A proline in one of the target's helices, just past a short histidine and glutamine loop, offers a nonpolar ring for a binder to close around. The target is a MarR/EmrR family transcriptional regulator from Mycobacteriales, possibly one domain of it, and the binder is a 72-residue helical miniprotein. All structures and binding effects here are computed predictions, not bench measurements.

Target sequence: MRRERASAFDSAVHQPVRLSILAILAGGTEVDFRYLISELGLSDGNLGRHLTTLHEAGLIHLKEGYNGSRTRTWISLTPQGETAFKREAELLKPIIAAAEQL

Starting binder: MSLKERFKERKEDLREIARELIKEIREKRKEGASEDEIKELKDIAFFIIFFLIMVAGDEETRKLAKAFDEIE

In silico complex, binder last:
Amino acid sequence: MRRERASAFDSAVHQPVRLSILAILAGGTEVDFRYLISELGLSDGNLGRHLTTLHEAGLIHLKEGYNGSRTRTWISLTPQGETAFKREAELLKPIIAAAEQL
Amino acid sequence: MSLKERFKERKEDLREIARELIKEIREKRKEGASEDEIKELKDIAFFIIFFLIMVAGDEETRKLAKAFDEIE
Repeated sequence: MRRERASAFDSAVHQPVRLSILAILAGGTEVDFRYLISELGLSDGNLGRHLTTLHEAGLIHLKEGYNGSRTRTWISLTPQGETAFKREAELLKPIIAAAEQL
Repeated sequence: MSLKERFKERKEDLREIARELIKEIREKRKEGASEDEIKELKDIAFFIIFFLIMVAGDEETRKLAKAFDEIE
């Protein structure tokens, strides 16, 4: 039922920026903060807030790492994050189908 | 051509549509519209903005994403 599917959306995932972050991470590798800024065209503050939301929900790992001469923040999916992303994609199929009929 | 392919070719048009959807949502809220009345507009704006983020990470898309955050 349409109402039941809408209530099943994970609010941590069902947001355009956060879904885009998860989609990039679903490509399978660890990425750094600057890579996400560049790929998504986000401000530092906006990305930081969304990463905090994803991290508090248990959907991503955040770790500080050393890449040669400087410290960087590295982001990757948790197993829970992979599951949440796949579930969101399944829940979006009816919305996408409805949009295609317009 | 798929809807996805048409969206990629028309990204500036999609930005304009998203801007208008956000403006219409704001106007309907000022008029006292319920969240149910706005839901379809938000769903469409969500999809357009998500697609734009994935294909065009530029300043105009960033402004749209911020504006959508503010009306959520």

That proline is target Pro16. At the start it is surrounded by Phe46, Ile49, Phe50 and Ile53 from the binder's second helix and Phe68 from its third. Nearby, binder Asp69 hydrogen-bonds to target Gln15 and His50. All changes below are to the binder, and each mutant is built on and compared with the current lead, the best design so far.

## Mutant 1: positions 47, 54, 58 and 65

Phe47Ala/Met54Ser/Asp58Glu/Ala65Val is expected to make little difference, so the starting design stays. Shrinking Phe47 gives up target Ile96, and shrinking Met54 gives up target Ser20 and Ala23. Meanwhile Glu58 reaches target Leu40, and Val65 settles against target Val17. The pose shifts, taking binder Phe50 off target Ser20. Gains and losses may simply cancel.

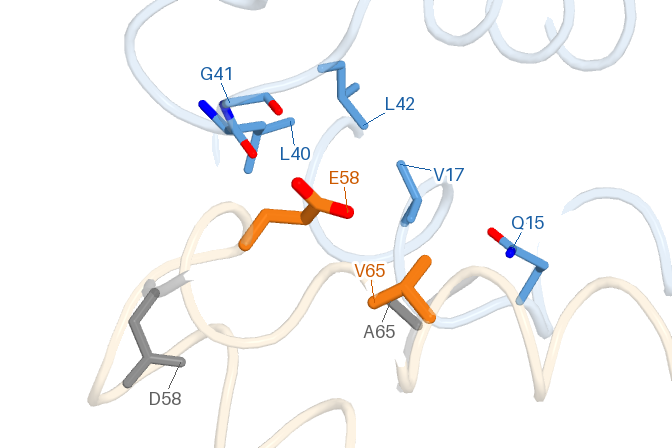
Asp58Glu and Ala65Val near target Val17 and Leu40, with the old binder laid onto the new pose, old side chains in gray, new ones in orange and target residues in blue. Here and below, any dashes link polar atoms that lie close in one sampled model; the description keeps to bonds found in a majority of the models.

## Mutant 2: positions 53 and 54

Ile53Ala/Met54Glu is expected to hurt and is dropped. Ile53 had covered target Pro16, Val17, Ser20 and Leu40, with Met54 beside it on Ser20 and Ala23. The mutant cannot be placed reliably. Removing hydrophobic bulk while adding a charge probably suits this largely nonpolar patch poorly.

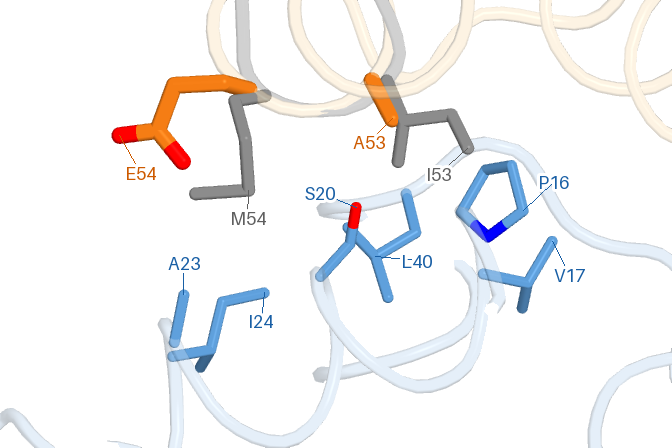
Ile53Ala/Met54Glu laid onto the earlier pose, near target Pro16, Val17, Ser20, Ala23 and Leu40.

## Mutant 3: positions 3, 46, 65 and 72

The prediction for Leu3Glu/Phe46His/Ala65Glu/Glu72Met is that it hurts, and it is discarded. No dependable pose emerges. Phe46 had lain across target His14, Gln15, Pro16 and Leu19, so a smaller, polar ring there is one suspect. Glu3 could also be repelled by target Glu100, which Leu3 had touched. Positions 65 and 72 had only grazed the target, but none of the changes is isolated.

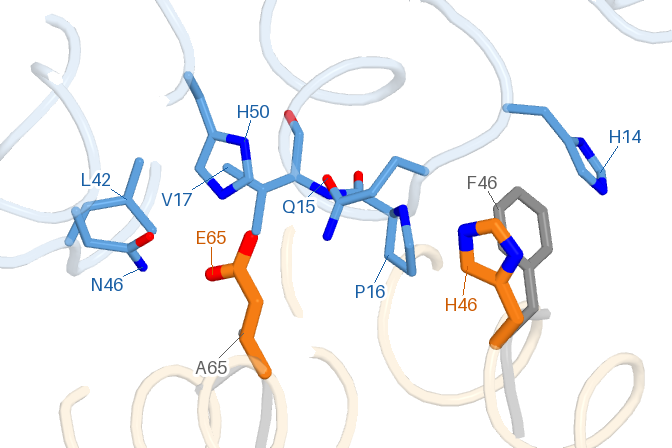
Phe46His and Ala65Glu laid onto the earlier pose, near target His14, Gln15, Pro16 and Val17.

## Mutant 4: position 68

Phe68Tyr alone is expected to be about neutral and is not adopted. Phe68 rests on target Pro16, and tyrosine keeps the aromatic ring while adding a hydroxyl. The mutant's pose is uncertain, however, so its contacts cannot be read.

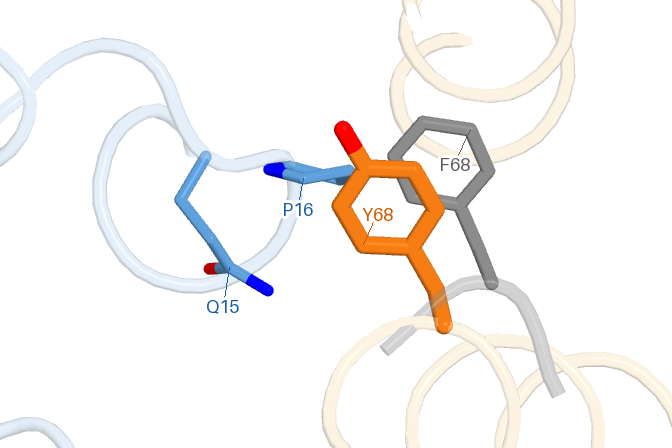
Phe68Tyr beside target Gln15 and Pro16.

## Mutant 5: positions 62 and 69

With Arg62Ser/Asp69Leu, the change is expected to hurt, and the current lead stands. Arg62 had lain against target Gly41 and Leu42. Leucine at 69 cannot make the side-chain hydrogen bonds that aspartate made to target Gln15 and His50. That is a plausible cost, though there is no trustworthy pose to check it against.

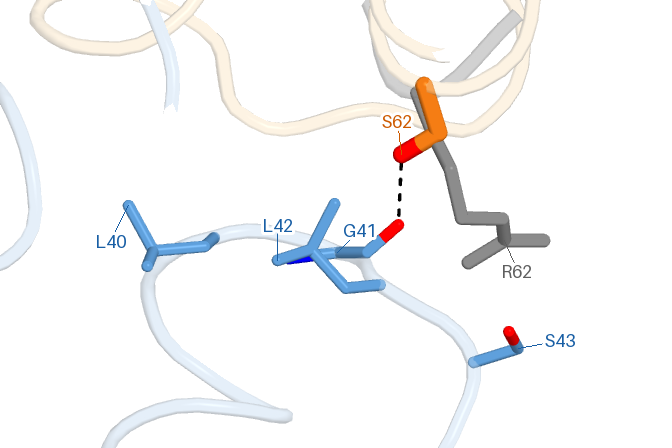
Arg62Ser beside target Leu40, Gly41, Leu42 and Ser43.

## Mutant 6: position 69

Asp69Glu is expected to help, and this mutant becomes the current lead. The longer side chain keeps the hydrogen bond to target His50 and trades the one to Gln15 for a salt bridge with target Arg49. As the only change, it earns the credit in this background, probably because the extra methylene brings the carboxylate within reach of a positive charge.

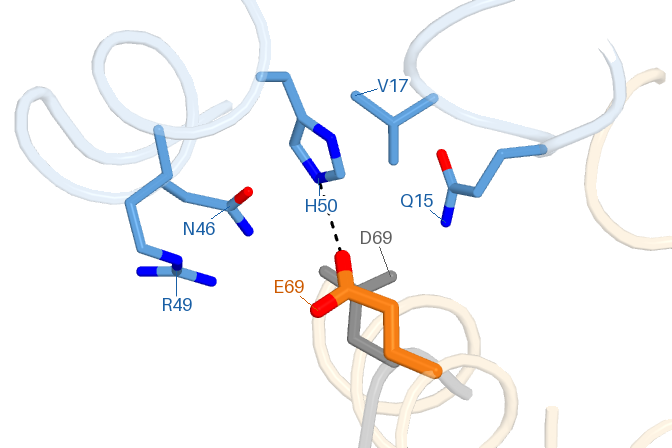
Asp69Glu among target Gln15, Asn46, Arg49 and His50.

## Mutant 7: positions 36, 57, 62 and 66

Asp36Glu/Gly57Pro/Arg62Ala/Lys66Glu is expected to help, and all four changes carry forward. In the loop after the binder's second helix, Gly57 had only brushed the target, whereas Pro57 sits on target Glu39 and Leu40 and may stiffen the turn. Glu66 meets target Asn46, where lysine had no lasting contact. Position 62 is marginal before and after, and 36 makes no stable contact.

Elsewhere, binder Phe47 gains target Leu92 and Ile95, while binder Leu3, Asp43 and Phe46 lose target Glu100, Ile95 and Leu92, respectively. The credit belongs to the set.

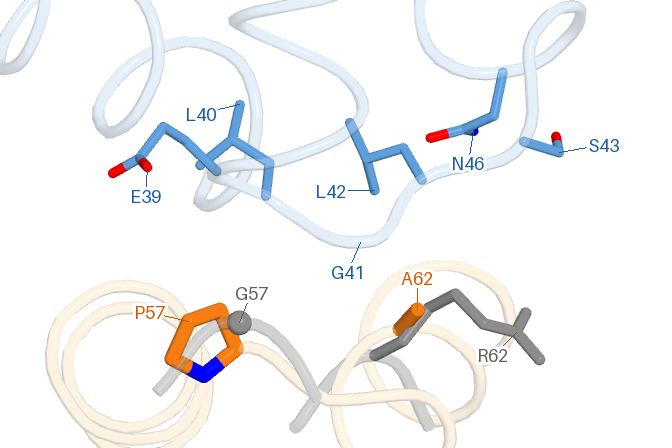
Arg62Ala and Gly57Pro along target Glu39, Leu40, Gly41 and Leu42.

## Mutant 8: positions 68 and 72

Phe68Tyr/Glu72Gln is expected to hurt badly and is set aside. Tyr68 stays on target Pro16. Glu72 had leaned on and hydrogen-bonded to target Gln15, while Gln72 bonds to the target's His14 backbone instead. Binder Phe50 comes off Pro16, although binder Glu66 gains polar links to target Asn46 and Arg49. Since Phe68Tyr alone looked neutral earlier, suspicion falls on losing the charge at 72, or on the combination.

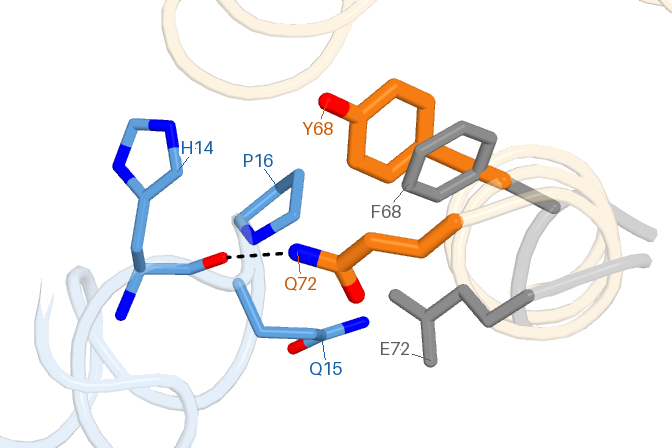
Glu72Gln and Phe68Tyr near target His14, Gln15 and Pro16.

## Mutant 9: positions 39 and 43

The pair Lys39Ala/Asp43Glu is expected to help, giving a new current lead. Neither old residue holds a lasting contact, nor does Ala39. Glu43, however, lies against target His14 and hydrogen-bonds to it. Its extra reach is the likeliest explanation, though removing the lysine may contribute.

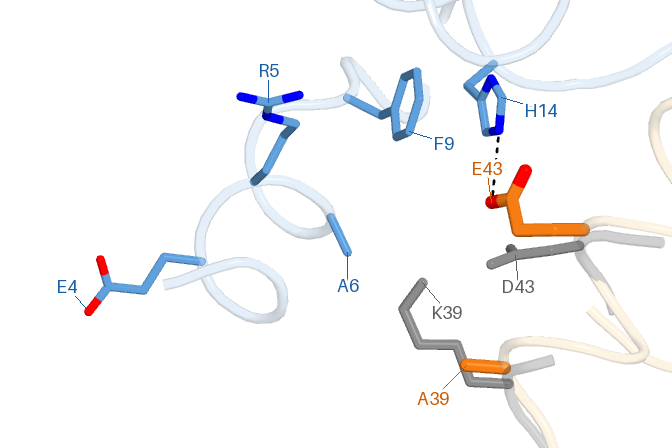
Asp43Glu and Lys39Ala, with target Arg5, Ala6, Phe9 and His14.

## Mutant 10: positions 49 and 69

Ile49Val/Glu69Asp is expected to help, and both changes are kept. The smaller Val49 still touches target Pro16. Position 69 gives up target Asn46 and the Arg49 salt bridge, keeps His50 and regains Gln15.

This reverses a change that was favorable in mutant 6. Valine may let the binder seat differently, or the best acid length may depend on the intervening changes. The contacts alone do not settle it.

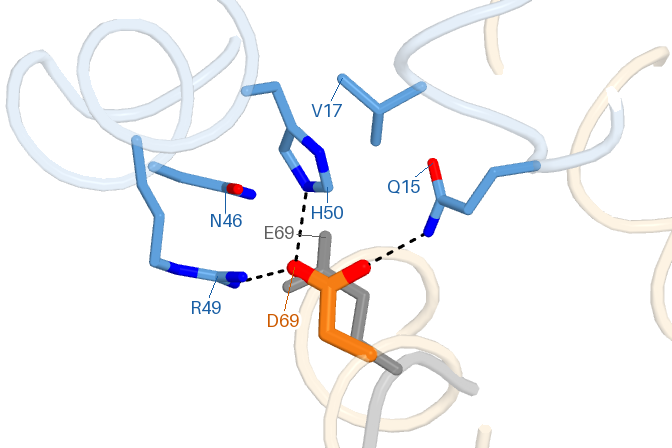
Glu69Asp among target Gln15, Asn46, Arg49 and His50.

## Mutant 11: positions 47, 62, 68 and 72

Phe47Tyr/Ala62Arg/Phe68Met/Glu72Gln is expected to hurt a great deal, leaving the current lead in place. Tyr47 keeps target Leu92 and Ile95, Met68 keeps target Pro16, and positions 62 and 72 remain at the fringe. Binder Glu66 loses target Asn46, while binder Arg10 picks up target Leu102. These modest shifts do not explain so large a drop. Glu72Gln also appeared in mutant 8, which is suggestive but not proof.

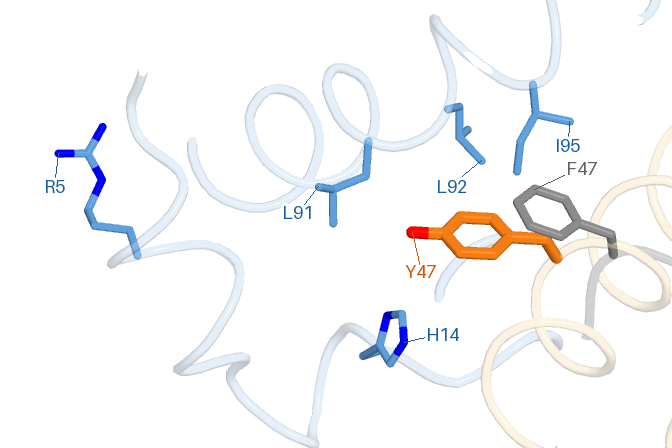
Phe47Tyr near target Leu91, Leu92 and Ile95.

## Mutant 12: positions 47 and 68

Little change is expected from Phe47Leu/Phe68Tyr, and it is not taken up. Leu47 holds target Ile95 but no longer reaches Leu92, and Tyr68 remains on target Pro16. A smaller hydrophobic side chain seems adequate at 47.

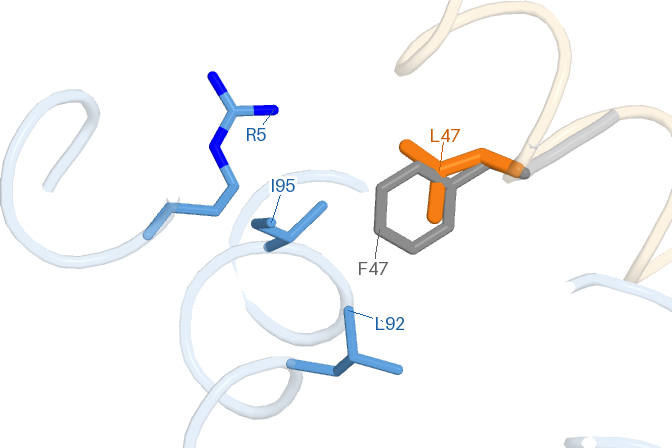
Phe47Leu near target Leu92 and Ile95.

## Mutant 13: positions 68 and 71

Phe68Tyr/Ile71Val is expected neither to help nor to hurt, so the current lead remains. Either aromatic ring at 68 meets target Pro16, and neither residue at 71 steadily engages the target. The added hydroxyl appears to be tolerated without offering anything.

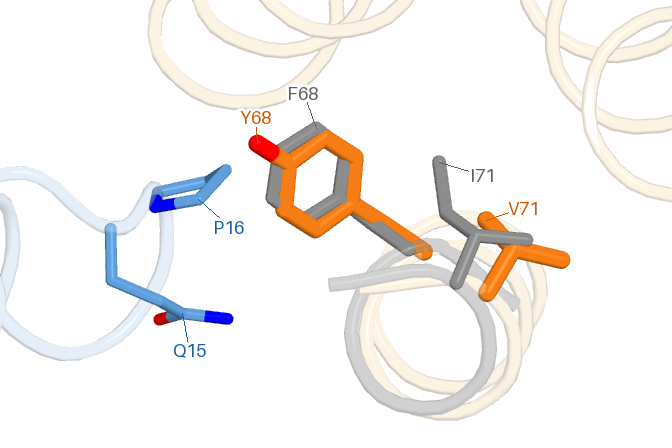
Phe68Tyr/Ile71Val, with target Gln15 and Pro16.

## Mutant 14: positions 43 and 65

Glu43Asp/Ala65Ser is expected to hurt sharply and is rejected. The shorter Asp43 loses the hydrogen bond to target His14 and pairs with target Arg5 instead. Ser65, like alanine, only skims target Val17, Leu42 and Asn46. Binder Glu66 slips off Asn46, and binder Glu36 meets target Arg3. Read with mutant 9, this suggests that reaching His14 matters, although a polar serine beside nonpolar residues could share the blame.

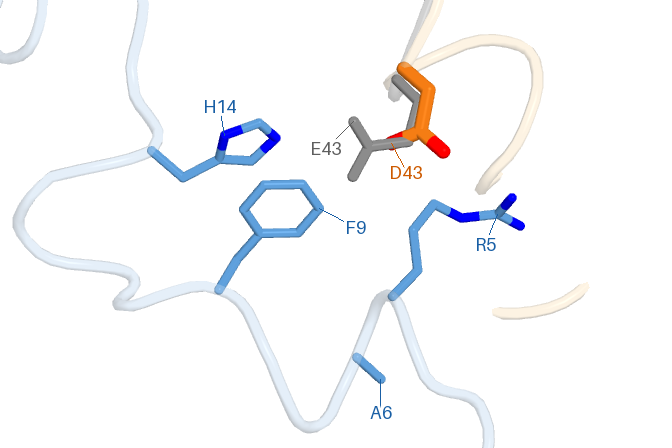
Glu43Asp near target Arg5, Ala6, Phe9 and His14.

## Mutant 15: positions 35 and 46

For Glu35Gln/Phe46Val the expectation is that it hurts considerably, and it goes no further. Position 35 has no stable contact either way. Val46 still touches target His14, Gln15 and Pro16 but falls short of Leu19. Binder Glu43, Pro57 and Glu66 also lose their holds on target His14, Glu39 and Asn46, respectively, while binder Glu43 meets target Ala6 and binder Phe68 meets target Gln15. The large ring at 46 probably helps seat the whole interface.

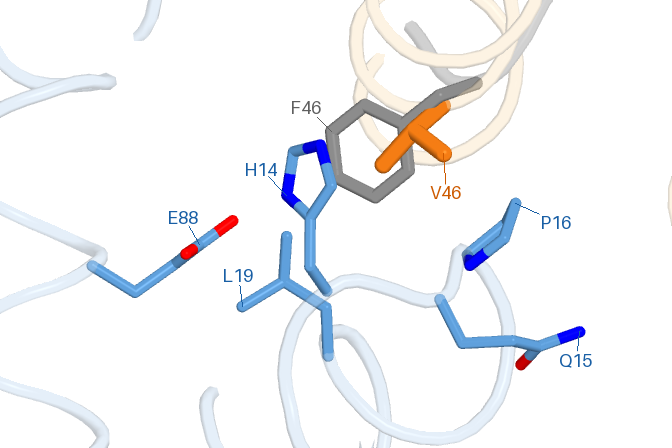
Phe46Val against target His14, Gln15, Pro16 and Leu19.

## Mutant 16: positions 57 and 69

Pro57Lys/Asp69Glu is expected to hurt severely and is not retained. Lys57 forms a salt bridge with target Glu39 but leaves Leu40. Glu69 swaps target Gln15 for Asn46 and Arg49 while staying on His50. The new salt bridges look attractive, yet exposed ion pairs often contribute little. Losing proline's shape and rigidity may be the cost, though glutamate could also fit this background less well, as mutant 10 hints.

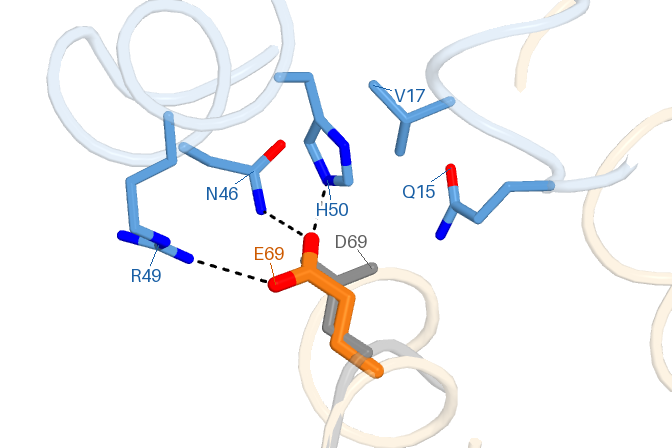
Asp69Glu among target Gln15, Asn46, Arg49 and His50.

## What this target wants

The best design overall is mutant 10, which has a confidently modelled interface and is predicted to be far better than the start. It carries Asp36Glu/Lys39Ala/Asp43Glu/Ile49Val/Gly57Pro/Arg62Ala/Lys66Glu, with position 69 back at aspartate.

Final binder: MSLKERFKERKEDLREIARELIKEIREKRKEGASEEEIAELKEIAFFIVFFLIMVAPDEETAKLAEAFDEIE

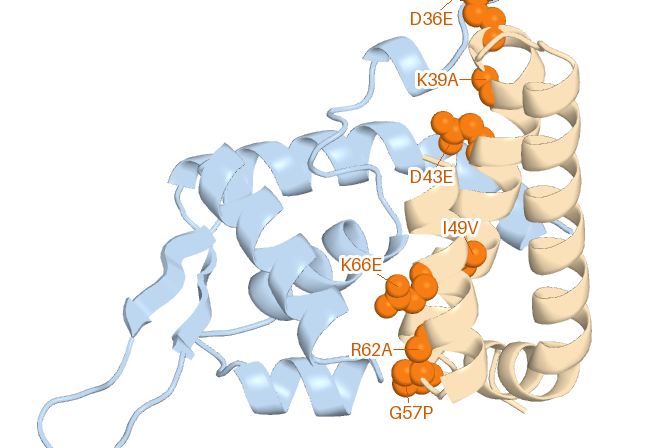
The final complex, with the target in pale blue, the binder in pale orange and side chains that differ from the start as orange spheres.

The predictions favor a hydrophobic cup around target Pro16, made from binder Phe46, Val49, Phe50, Ile53 and an aromatic ring at 68, where phenylalanine and tyrosine do about equally well. Binder Phe46 and Phe50 extend to target Leu19, and binder Met54 covers target Ser20. At the edges, they favor phenylalanine or leucine at binder position 47 against target Ile95, and binder Pro57 against target Glu39 and Leu40.

Around that core, they favor well-placed acids: binder Glu43 reaching target His14, binder Glu66 beside target Asn46, and binder Asp69 bonding to target Gln15 and His50. The better acid at 69 may depend on its surroundings, and binder Glu72 is safest left charged.

They argue against smaller or polar residues at binder positions 46 and 53, a shorter acid at 43, a nonpolar residue at 69, and trading Pro57 for a salt bridge. Each of those was tried alongside other changes, so these cautions remain inferences.